# Fitting an antibody to a PqqD family protein

A surface that mixes acidic side chains, hydrophobic groups and exposed backbone poses a chemical problem: a binder must cover the greasy parts while replacing the hydrogen bonds that polar groups lose when water leaves. Here that surface belongs to a PqqD family protein from Streptomycetaceae, and the binder is an antibody Fv. All structures and binding effects, however believable, are computed rather than measured.

Target sequence: MLTVAPGVHHAHVGGQTAILNVGTGRWVMLDPAASRIWQAIVLRGGVEGLAEEIAIPSGADTAAVHRAIGAAVNGMVDRGLLTDPGALRVRRPWRRKGGGR

Starting antibody: VH: EVQLVQSGAEVKKPGESLKISCKGSGYNFSRFWVGWVRQMPGKGLEWMGIINPNNGYTRYSPSFQGQVTISADKSISTAYLQWSSLKASDTAMYYCARRDYFSYTLDFWGQGTLVTVSS VL: DIVMTQSPDSLAVSLGERATINCKSSQSLLTSNPRNQYLAWYQQKPGQPPKLLIYWGHYRASGVPDRFSGSGSGTDFTLTISSLQAEDVAVYYCQQVRRYTATFGQGTKVEIK

This is the structural model for those sequences.
């Protein structure tokens, strides 16, 4: 499951997404298309069906939109904005006295 | 251009150990899962397992759990498949492949490593 | 685990004729969007690694000719080659792609009759 990478913060601003990487000090404003992909991942848990949601109203070629979404998703991972650790996202029970975080 | 380059063919005897490698380039290696697939001579594809090179988390097929070790060294962009004691039945072609985050498929494959184990 | 079963194990088809390969999963492969399935198809020619043909049950991967099509839903899936060409002689595999588990069908060999 893709999640926001450690040290990466995001906010919804004016219908778009601002992303800050605290580790690098870099930020980016996602354009509306990229923001929609980001929001589908972060808020909806994936991009299944997103190509059709974009392509049908706009009359765009669904196959081309699929390729664009695929490139964007893999690019966000490649740039370290999203991650899939594979480890269980288990809430860590408190096991240390006085703050083990 | 994404590439996965595997180590060369191996000829081994039963009981010997072996570690074969898969080196990725053209992308941030540690950020993509690497899967391993076995193909015995004349047989089909068998999913062996997968690793996240960044944190070392692995998931094995039940048929391969305890039979092989999947590991990675992200500092050299390399994943490994390892046996502590080879059997003749380990004779096969072994592929590594990168998992795509959009389609969940194996989108880039190594060229394969042929392992032959015979007395 | 999800078991993937293909049929037939092999088939021979005349050039230009339709080839049909079936794949059945032991569990539903529906995603949250019922149009899309956790199912892929691969082609493997002798001496080569597998090549992705179809993802999410019915979308062709980049560069795959339109004579290849995927269909089916839930547990029953079909790969169709509408007009078999000489270069389509290969073994074809279905694969389920739910999360990190990625089991393959046993394969279907396609030959020219």
């Amino acid at each position: 499951m893709l999640t926001v990478a450690p040290g990466v913060h995001h906010a919804h601003v004016g219908g778009q997404t601002a992303i800050l990487n605290v580790g690098t000090g870099r930020w980016v404003m996602l354009d509306p298309a990229a923001s929609r992909i980001w929001q589908a991942i972060v808020l909806r848990g994936g991009v299944e069906g997103l190509a059709e949601e974009i392509a049908i109203p706009s009359g765009a070629d669904t196959a081309a939109v699929h390729r664009a979404i695929g490139a964007a998703v893999n690019g966000m991972v490649d740039r370290g904005l999203l991650t899939d650790p594979g480890a269980l996202r288990v809430r860590r029970p408190w096991r240390r006295k006085g703050g083990g975080r | 251009e994404v590439q996965l380059v595997q180590s060369g063919a191996e000829v081994k005897k039963p009981g010997e150990s072996l570690k074969i490698s898969c080196k990725g380039s053209g992308y941030n290696f540690s950020r993509f899962w690497v899967g391993w697939v076995r193909q015995m001579p004349g047989k089909g594809l068998e999913w062996m397992g997968i690793i996240n090179p960044n944190n070392g988390y692995t998931r094995y097929s039940p048929s391969f759990q305890g039979q092989v070790t999947i590991s990675a060294d992200k500092s050299i962009s390399t994943a490994y498949l390892q046996w502590s004691s080879l059997k003749a039945s380990d004779t096969a072609m072994y592929y590594c492949a990168r998992r795509d985050y959009f389609s969940y498929t194996l989108d880039f494959w190594g060229q394969g490593t042929l392992v032959t184990v015979s007395s | 685990d999800i078991v993937m079963t293909q049929s037939p194990d092999s088939l021979a088809v005349s050039l230009g004729e339709r080839a049909t390969i079936n794949c059945k999963s032991s569990q539903s492969l529906l995603t949250s969007n019922p149009r899309n399935q956790y199912l892929a198809w691969y082609q493997q020619k002798p001496g080569q690694p597998p090549k992705l043909l179809i993802y999410w049950g019915h979308y062709r991967a980049s560069g795959v000719p339109d004579r290849f099509s995927g269909s089916g839903s839930g547990t029953d899936f079909t790969l169709t080659i509408s007009s078999l060409q000489a270069e389509d002689v290969a073994v074809y595999y279905c694969q389920q792609v739910r999360r990190y588990t990625a089991t393959f069908g046993q394969g279907t060999k396609v030959e020219i009759k």

Numbering runs sequentially along each chain. Antibody residues are marked heavy or light, and all others belong to the target. Each mutant is built from and compared with the current lead, initially the starting antibody.

## 1. Heavy Y27N + light Y59E + light Y100D

Heavy Tyr27 grazes Asp78, light Tyr59 hydrogen-bonds to Glu52 and His66, and light Tyr100 bonds to Asp84 and the Met1 backbone. What follows from replacing all three?

The mutant scores below the current lead and has no reliable pose. The new carboxylates may be repelled by Glu52 and Asp84.

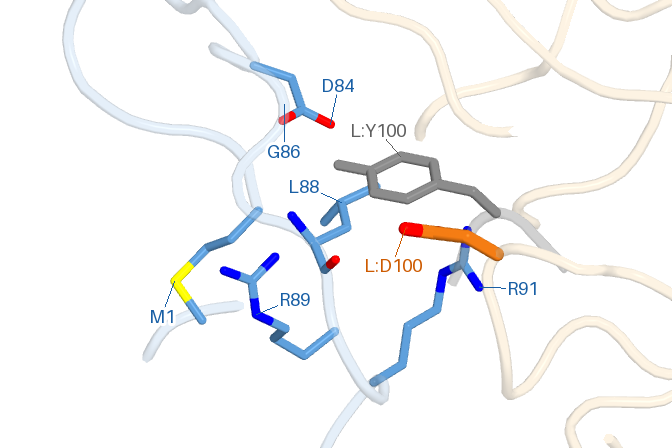
Light Y100D near Met1 and Asp84, with the old side chain gray, the new one orange and target residues blue. Only one of the repeated predictions is pictured each time, with dashes for its possible hydrogen bonds; the text goes by what most predictions agree on, which may be fewer bonds.

## 2. Heavy D100L + heavy F102K

Heavy Asp100 hydrogen-bonds to Asn74, while heavy Phe102 rests against Val47, His66, Ile69 and Gly70. How do leucine and lysine compare?

The modelled interaction gets far weaker, and no dependable pose emerges. Placing a charge on a largely nonpolar patch is probably costly, and leucine cannot supply aspartate's hydrogen bond.

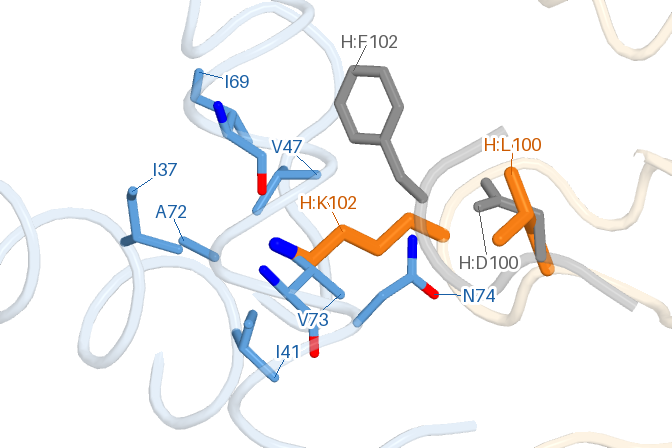
Heavy D100L + heavy F102K laid onto the current lead's pose, near Val47, Ile69 and Asn74.

## 3. Heavy F102L + heavy Y104K

Heavy Phe102 covers the Val47 and Ile69 patch, and heavy Tyr104 hydrogen-bonds to Glu48. What happens with leucine and lysine here?

This pair scores below the current lead. Heavy Leu102 reaches only His66 and Gly70, and heavy Lys104 finds no lasting partner. Incomplete coverage and the missing Glu48 bond could both contribute.

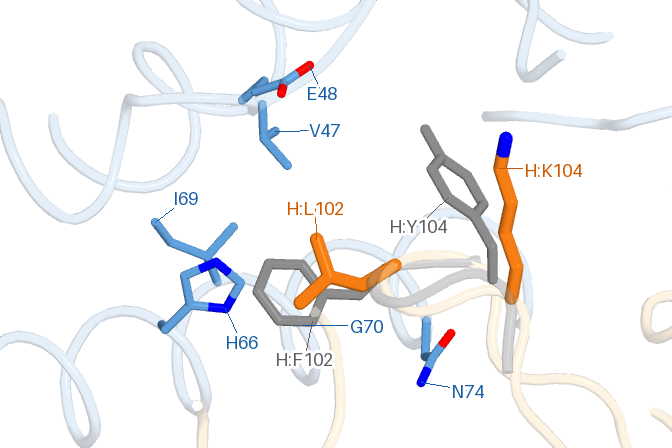
Heavy F102L + heavy Y104K with Val47, Glu48, His66 and Gly70.

## 4. Heavy F102V + light Y100L

Heavy Phe102 lies on the hydrophobic patch, and light Tyr100 bonds to Met1 and Asp84. How do aliphatic replacements fare?

The modelled interaction weakens. Heavy Val102 touches Val47, Gly70 and Val73 but misses His66 and Ile69, while light Leu100 makes no lasting contact. Hydrophobicity alone seems unable to replace the reach and bonding of these aromatics.

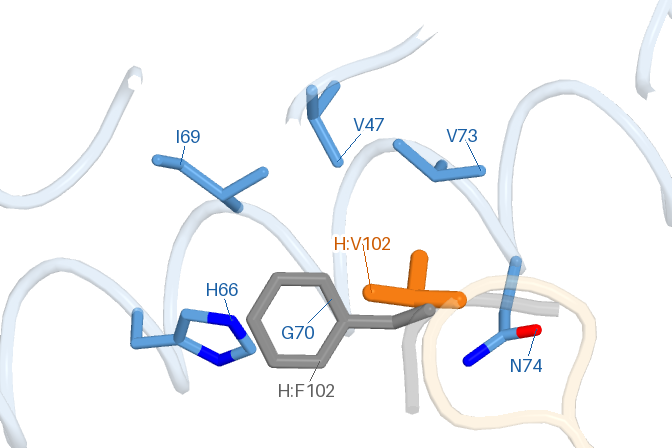
Heavy F102V among Val47, Ile69, Gly70 and Val73.

## 5. Heavy F102E + light Y55M

Heavy Phe102 meets His66 as part of its patch, and the framework residue light Tyr55 hydrogen-bonds to that histidine. What do glutamate and methionine do?

They score far below the current lead, leaving the pose uncertain. As with lysine, the likely problem is stripping water from a charge at heavy 102, though methionine may share the blame.

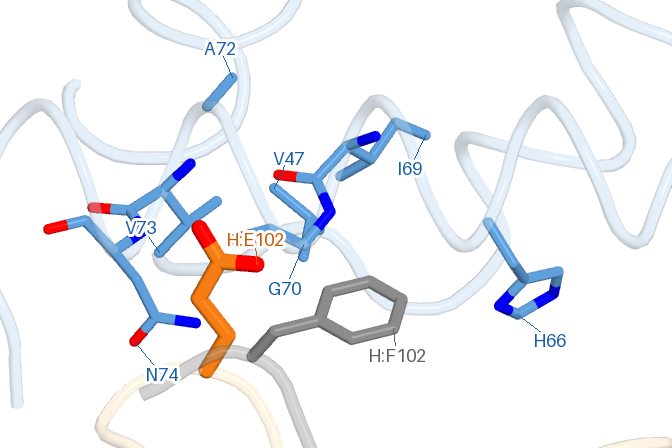
Heavy F102E laid onto the current lead's pose, beside Val47, His66 and Ile69.

## 6. Heavy F32W + heavy N52Y

Heavy Phe32 touches Asn74, Val77 and Asp78, and heavy Asn52 bonds to the Asp84 backbone. What comes of enlarging both?

The modelled interaction gets stronger, and this mutant becomes the current lead. Heavy Trp32 gives up Val77 but adds a hydrogen bond to Asp78. Heavy Tyr52 trades its bond for contact with Ala87, and heavy Trp33 switches from the backbone of Asp84 to its side chain. The indole NH, a donor that phenylalanine lacks, plausibly helps, but neither mutation is tested alone.

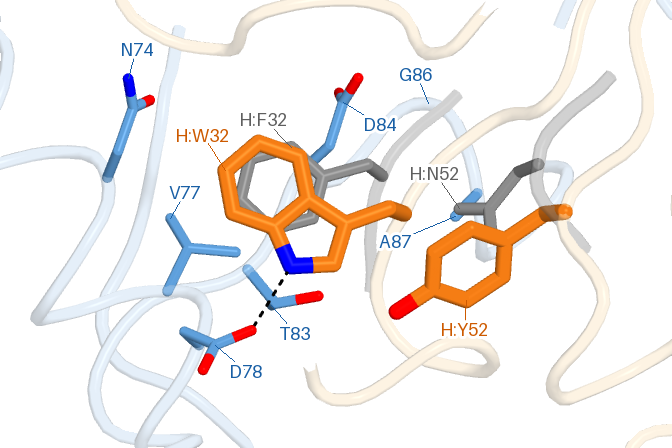
Heavy F32W + heavy N52Y with Asn74, Asp78, Asp84 and Ala87.

## 7. Heavy N55E + heavy Y57N

Heavy Asn55 now bonds to the Ala87 backbone, while heavy Tyr57 skims Gly86, Ala87 and Arg89. How does this target loop receive glutamate and asparagine?

The mutant scores above the current lead and replaces it. Heavy Glu55 leans on Leu88, and heavy Asn57 touches Arg89 and bonds to the backbone of Gly86 and Ala87. Heavy Arg59 also gains a bond to the Gly86 backbone. A shorter side chain at heavy 57 may let the loop settle closer.

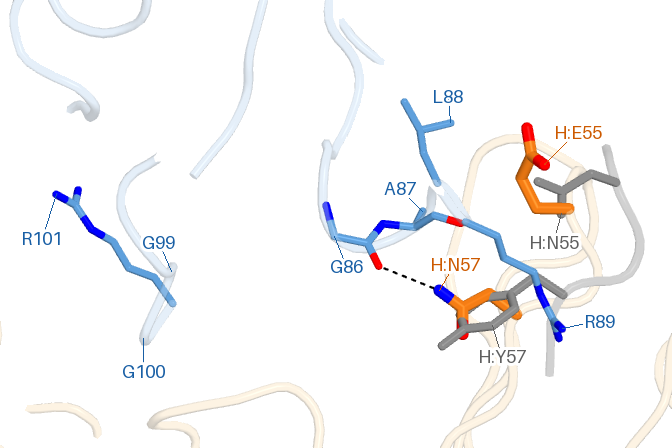
Heavy N55E + heavy Y57N beside Gly86, Ala87, Leu88 and Arg89.

## 8. Heavy R59Q + light R35M

Heavy Arg59 bonds to the Gly86 backbone, whereas light Arg35 now has no persistent partner. What is the effect of removing both charges?

The modelled interaction becomes weaker. Heavy Gln59 only brushes Gly86 and Leu88, and heavy Asn28 loses a bond to Asp78. Glutamine may be too short, and less positive charge may suit this acidic site poorly.

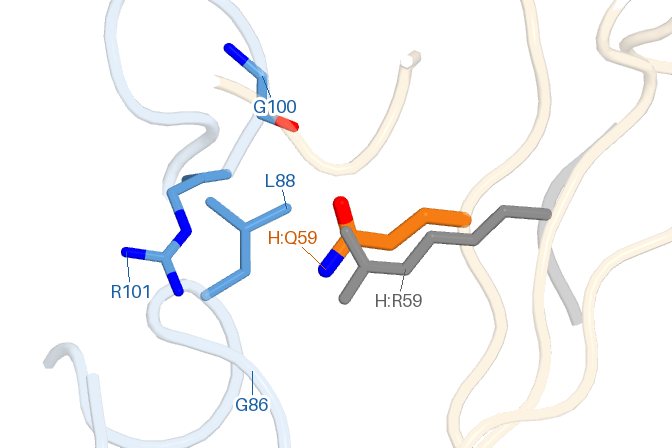
Heavy R59Q near Gly86 and Leu88.

## 9. Light L30S + light N33A + light R99P

Light Asn33 touches Glu48, while light Leu30 and light Arg99 make no regular target contact. Where does this combination land?

It scores about level with the current lead and is not kept. Light Ala33 still touches Glu48, and light Arg35 gains a salt bridge to Glu52. The replaced side chains apparently contribute little.

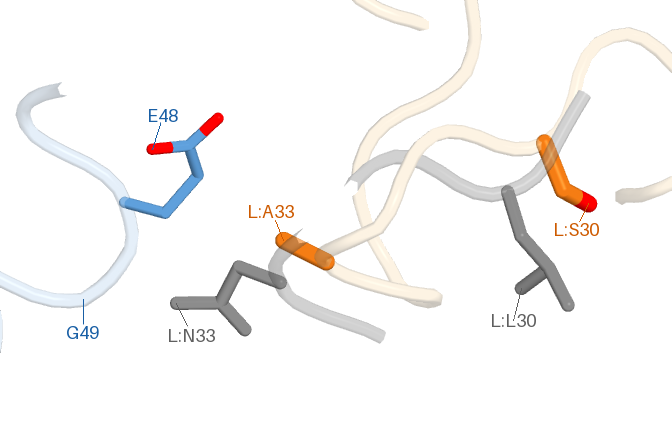
Light L30S + light N33A with Glu48 and Gly49.

## 10. Heavy F102V + light S62N + light Y100T

Heavy Phe102 occupies the hydrophobic patch, light Ser62 grazes Arg67, and light Tyr100 bonds to Asp84. What do valine, asparagine and threonine bring?

The result is a weaker modelled interaction. Heavy Val102 contacts only Val47 and Val73, light Asn62 still just grazes Arg67, and light Thr100 loses Asp84. As in mutant 4, shortening the two aromatics is the likely cost, and their shares cannot be separated.

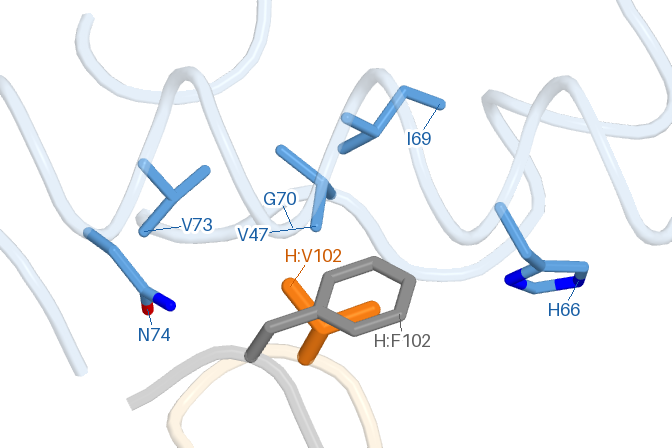
Heavy F102V with Val47, His66, Ile69 and Val73.

## 11. Heavy W32Y + light Y59S

Heavy Trp32 touches Asn74 and bonds to Asp78, while light Tyr59 lies against His66 and bonds to it and Glu52. How do tyrosine and serine perform?

The mutant falls far below the current lead. Heavy Tyr32 still bonds to Asp78, but light Ser59 scarcely reaches His66, which points to the lost light-chain ring. Heavy Asn28 and heavy Arg31 also lose bonds to Asp78, so both mutations may matter.

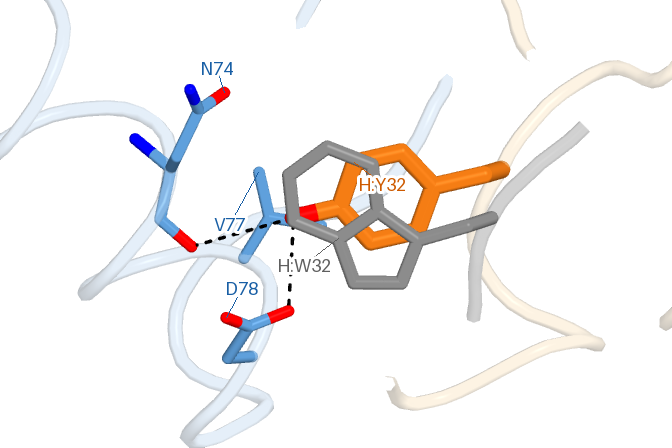
Heavy W32Y against Asn74, Val77 and Asp78.

## 12. Heavy Y101F + light N36D

Heavy Tyr101 contacts Leu2 and Val77 and bonds through its backbone to Asn74, while light Asn36 skims Glu48 and Gly49. What follows when both keep roughly their shape?

The modelled interaction gets much weaker. Heavy Phe101 retains the nonpolar contacts but loses the Asn74 bond, and light Asp36 sits close to Glu52. Repulsion between those carboxylates is a plausible contributor.

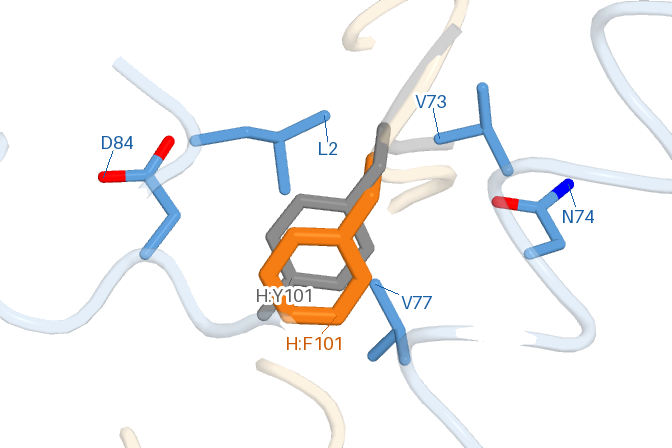
Heavy Y101F among Leu2, Asn74, Val77 and Asp84.

## 13. Heavy N57T + heavy D100E

Heavy Asn57 bonds to the backbone of Gly86 and Ala87, and heavy Asp100 to Asn74. How do these related polar residues compare?

The modelled interaction is essentially unchanged, so the current lead stays. Heavy Thr57 keeps the Ala87 bond, though not the one to Gly86, and heavy Glu100 still bonds to Asn74. Similar chemistry seems sufficient here.

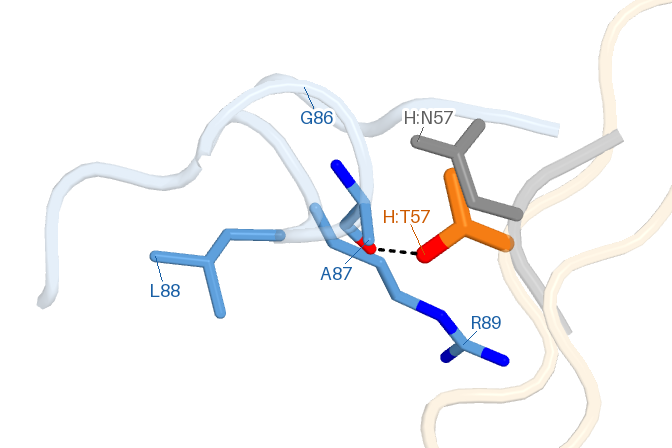
Heavy N57T beside Gly86, Ala87 and Arg89.

## 14. Heavy N28Q + heavy R31Y + light Y59K

Heavy Asn28 and heavy Arg31 hydrogen-bond to Asp78, and light Tyr59 engages Glu52 and His66. What happens when both regions change together?

The mutant scores far below the current lead and cannot be placed with confidence. Disturbed bonding around Asp78 and the loss of a ring beside His66 are possible causes, with no contacts to confirm either.

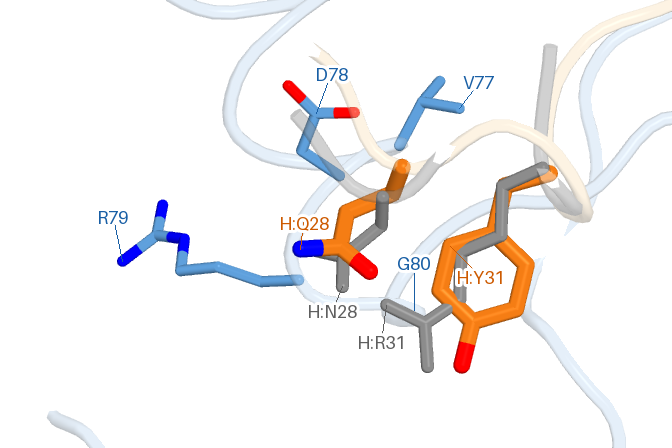
Heavy N28Q + heavy R31Y near Asp78 and Gly80.

## 15. Light Y59F + light S62W + light R98A

Light Tyr59 bonds to Glu52 and His66, light Ser62 brushes Arg67, and light Arg98 lacks a lasting target partner. How does this trio fare?

It roughly ties with the current lead and is set aside. Light Phe59 loses the hydrogen bonds but stays against His66, and light Trp62 rests on Arg67. The ring at light 59 may matter more than its hydroxyl, unless the other mutations mask a loss.

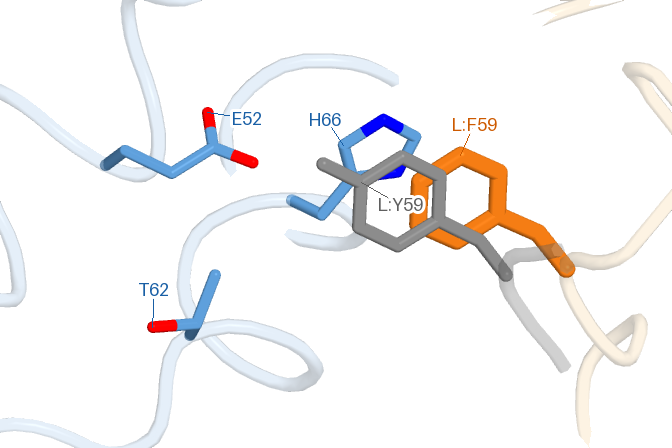
Light Y59F with Glu52, Thr62 and His66.

## 16. Heavy D107A + light L30S + light Y55N

Neither heavy Asp107 nor light Leu30 consistently contacts the target, while light Tyr55 touches and bonds to His66. What do three smaller residues do?

They strengthen the modelled interaction, and all are carried forward. Light Asn55 keeps the His66 bond, light Thr31 gains contact with Glu48, and light Ser32 bonds to Glu48 through both backbone and side chain. That light-chain loop may sit better, and removing an acid may ease repulsion. No single mutation earns the credit, and light L30S also appears in the neutral mutant 9.

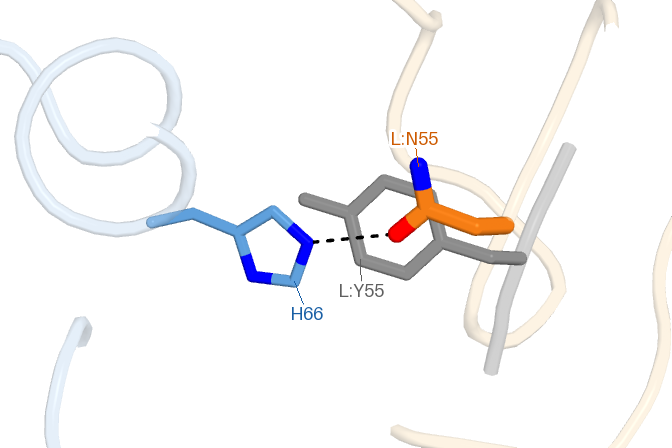
Light Y55N beside His66.

## 17. Heavy Y101F + heavy F102H + light Y38D

Heavy Tyr101 contacts Leu2, Asn74, Val77 and Asp84, heavy Phe102 spans its patch, now including Val73, and light Tyr38 bonds to Glu48. What results from changing these aromatics?

The modelled interaction weakens sharply, and the pose shifts. Heavy Phe101 again loses the Asn74 bond, heavy His102 touches only Gly70 and Val73, and light Asp38 pairs with Arg89 and Arg91. These salt bridges apparently cannot repay the lost contacts.

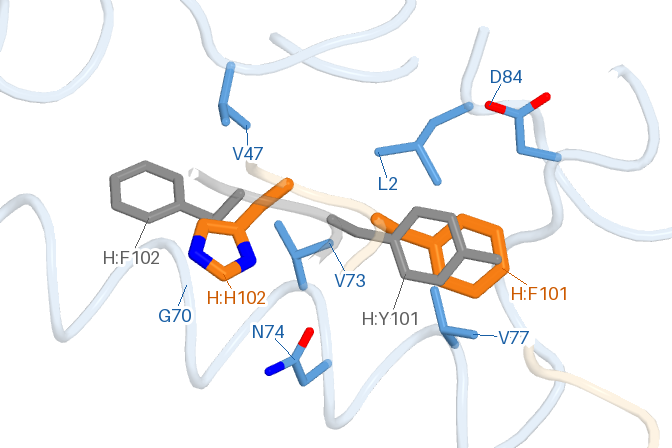
Heavy Y101F + heavy F102H with Leu2, Gly70, Val73 and Val77.

## 18. Heavy R59T + light Y38K

Heavy Arg59 bonds to the Gly86 backbone, and light Tyr38 to Glu48. How do threonine and lysine serve?

This mutant scores below the current lead. Neither new residue holds a target contact, and heavy Trp33 and heavy Tyr52 lose Ala87. Those losses seem to outweigh gains such as a salt bridge from heavy Glu55 to Arg89.

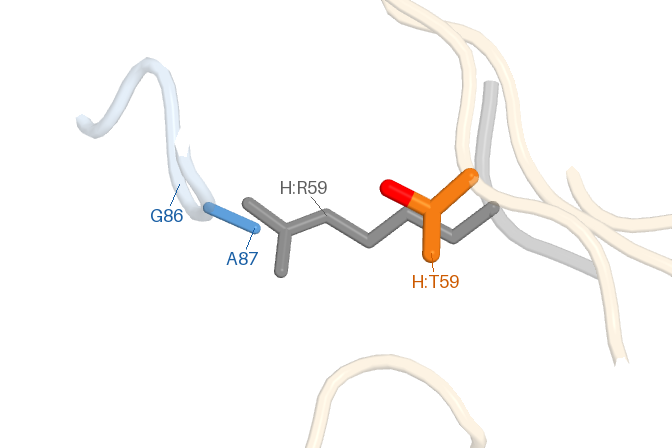
Heavy R59T near Gly86 and Ala87.

## What this target wants

Mutant 16 is the best design overall and scores far above the start, with a confidently predicted interface. It carries F32W + N52Y + N55E + Y57N + D107A in the heavy chain and L30S + Y55N in the light chain.

Final antibody: VH: EVQLVQSGAEVKKPGESLKISCKGSGYNFSRWWVGWVRQMPGKGLEWMGIIYPNEGNTRYSPSFQGQVTISADKSISTAYLQWSSLKASDTAMYYCARRDYFSYTLAFWGQGTLVTVSS VL: DIVMTQSPDSLAVSLGERATINCKSSQSLSTSNPRNQYLAWYQQKPGQPPKLLINWGHYRASGVPDRFSGSGSGTDFTLTISSLQAEDVAVYYCQQVRRYTATFGQGTKVEIK

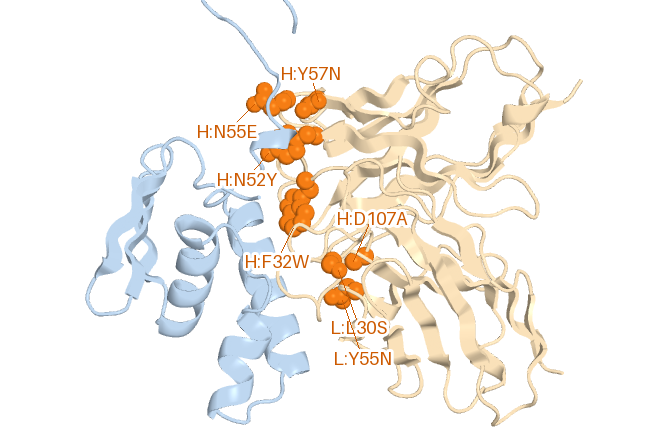
The final complex, with the target pale blue, the antibody pale orange and side chains that differ from the start as orange spheres.

Because the mutations come in groups, preferences at single positions remain inferences. On the target's helices, the predictions favor aromatics: phenylalanine at heavy 102 over Val47, Ile69 and Val73, tyrosine at heavy 101 by Val77, and a ring at light 59 against His66. At light 55, a smaller hydrogen-bonding residue appears sufficient.

Around this core, they favor well-placed hydrogen bonds. Heavy Asn28, heavy Arg31 and heavy Trp32 meet Asp78, either acid at heavy 100 meets Asn74, heavy Trp33 and light Tyr100 meet Asp84, and light Ser32 and light Tyr38 meet Glu48. The stretch from Gly86 to Arg89 suits heavy Tyr52, heavy Glu55, a short polar residue at heavy 57 and the long reach of heavy Arg59.

The predictions disfavor charged or smaller residues at heavy 102, loss of the ring at light 38, light 59 or light 100, and new acids beside Glu48, Glu52 or Asp84. Nor do they reward swapping a hydrogen-bonded tyrosine for lysine merely because its partner is acidic.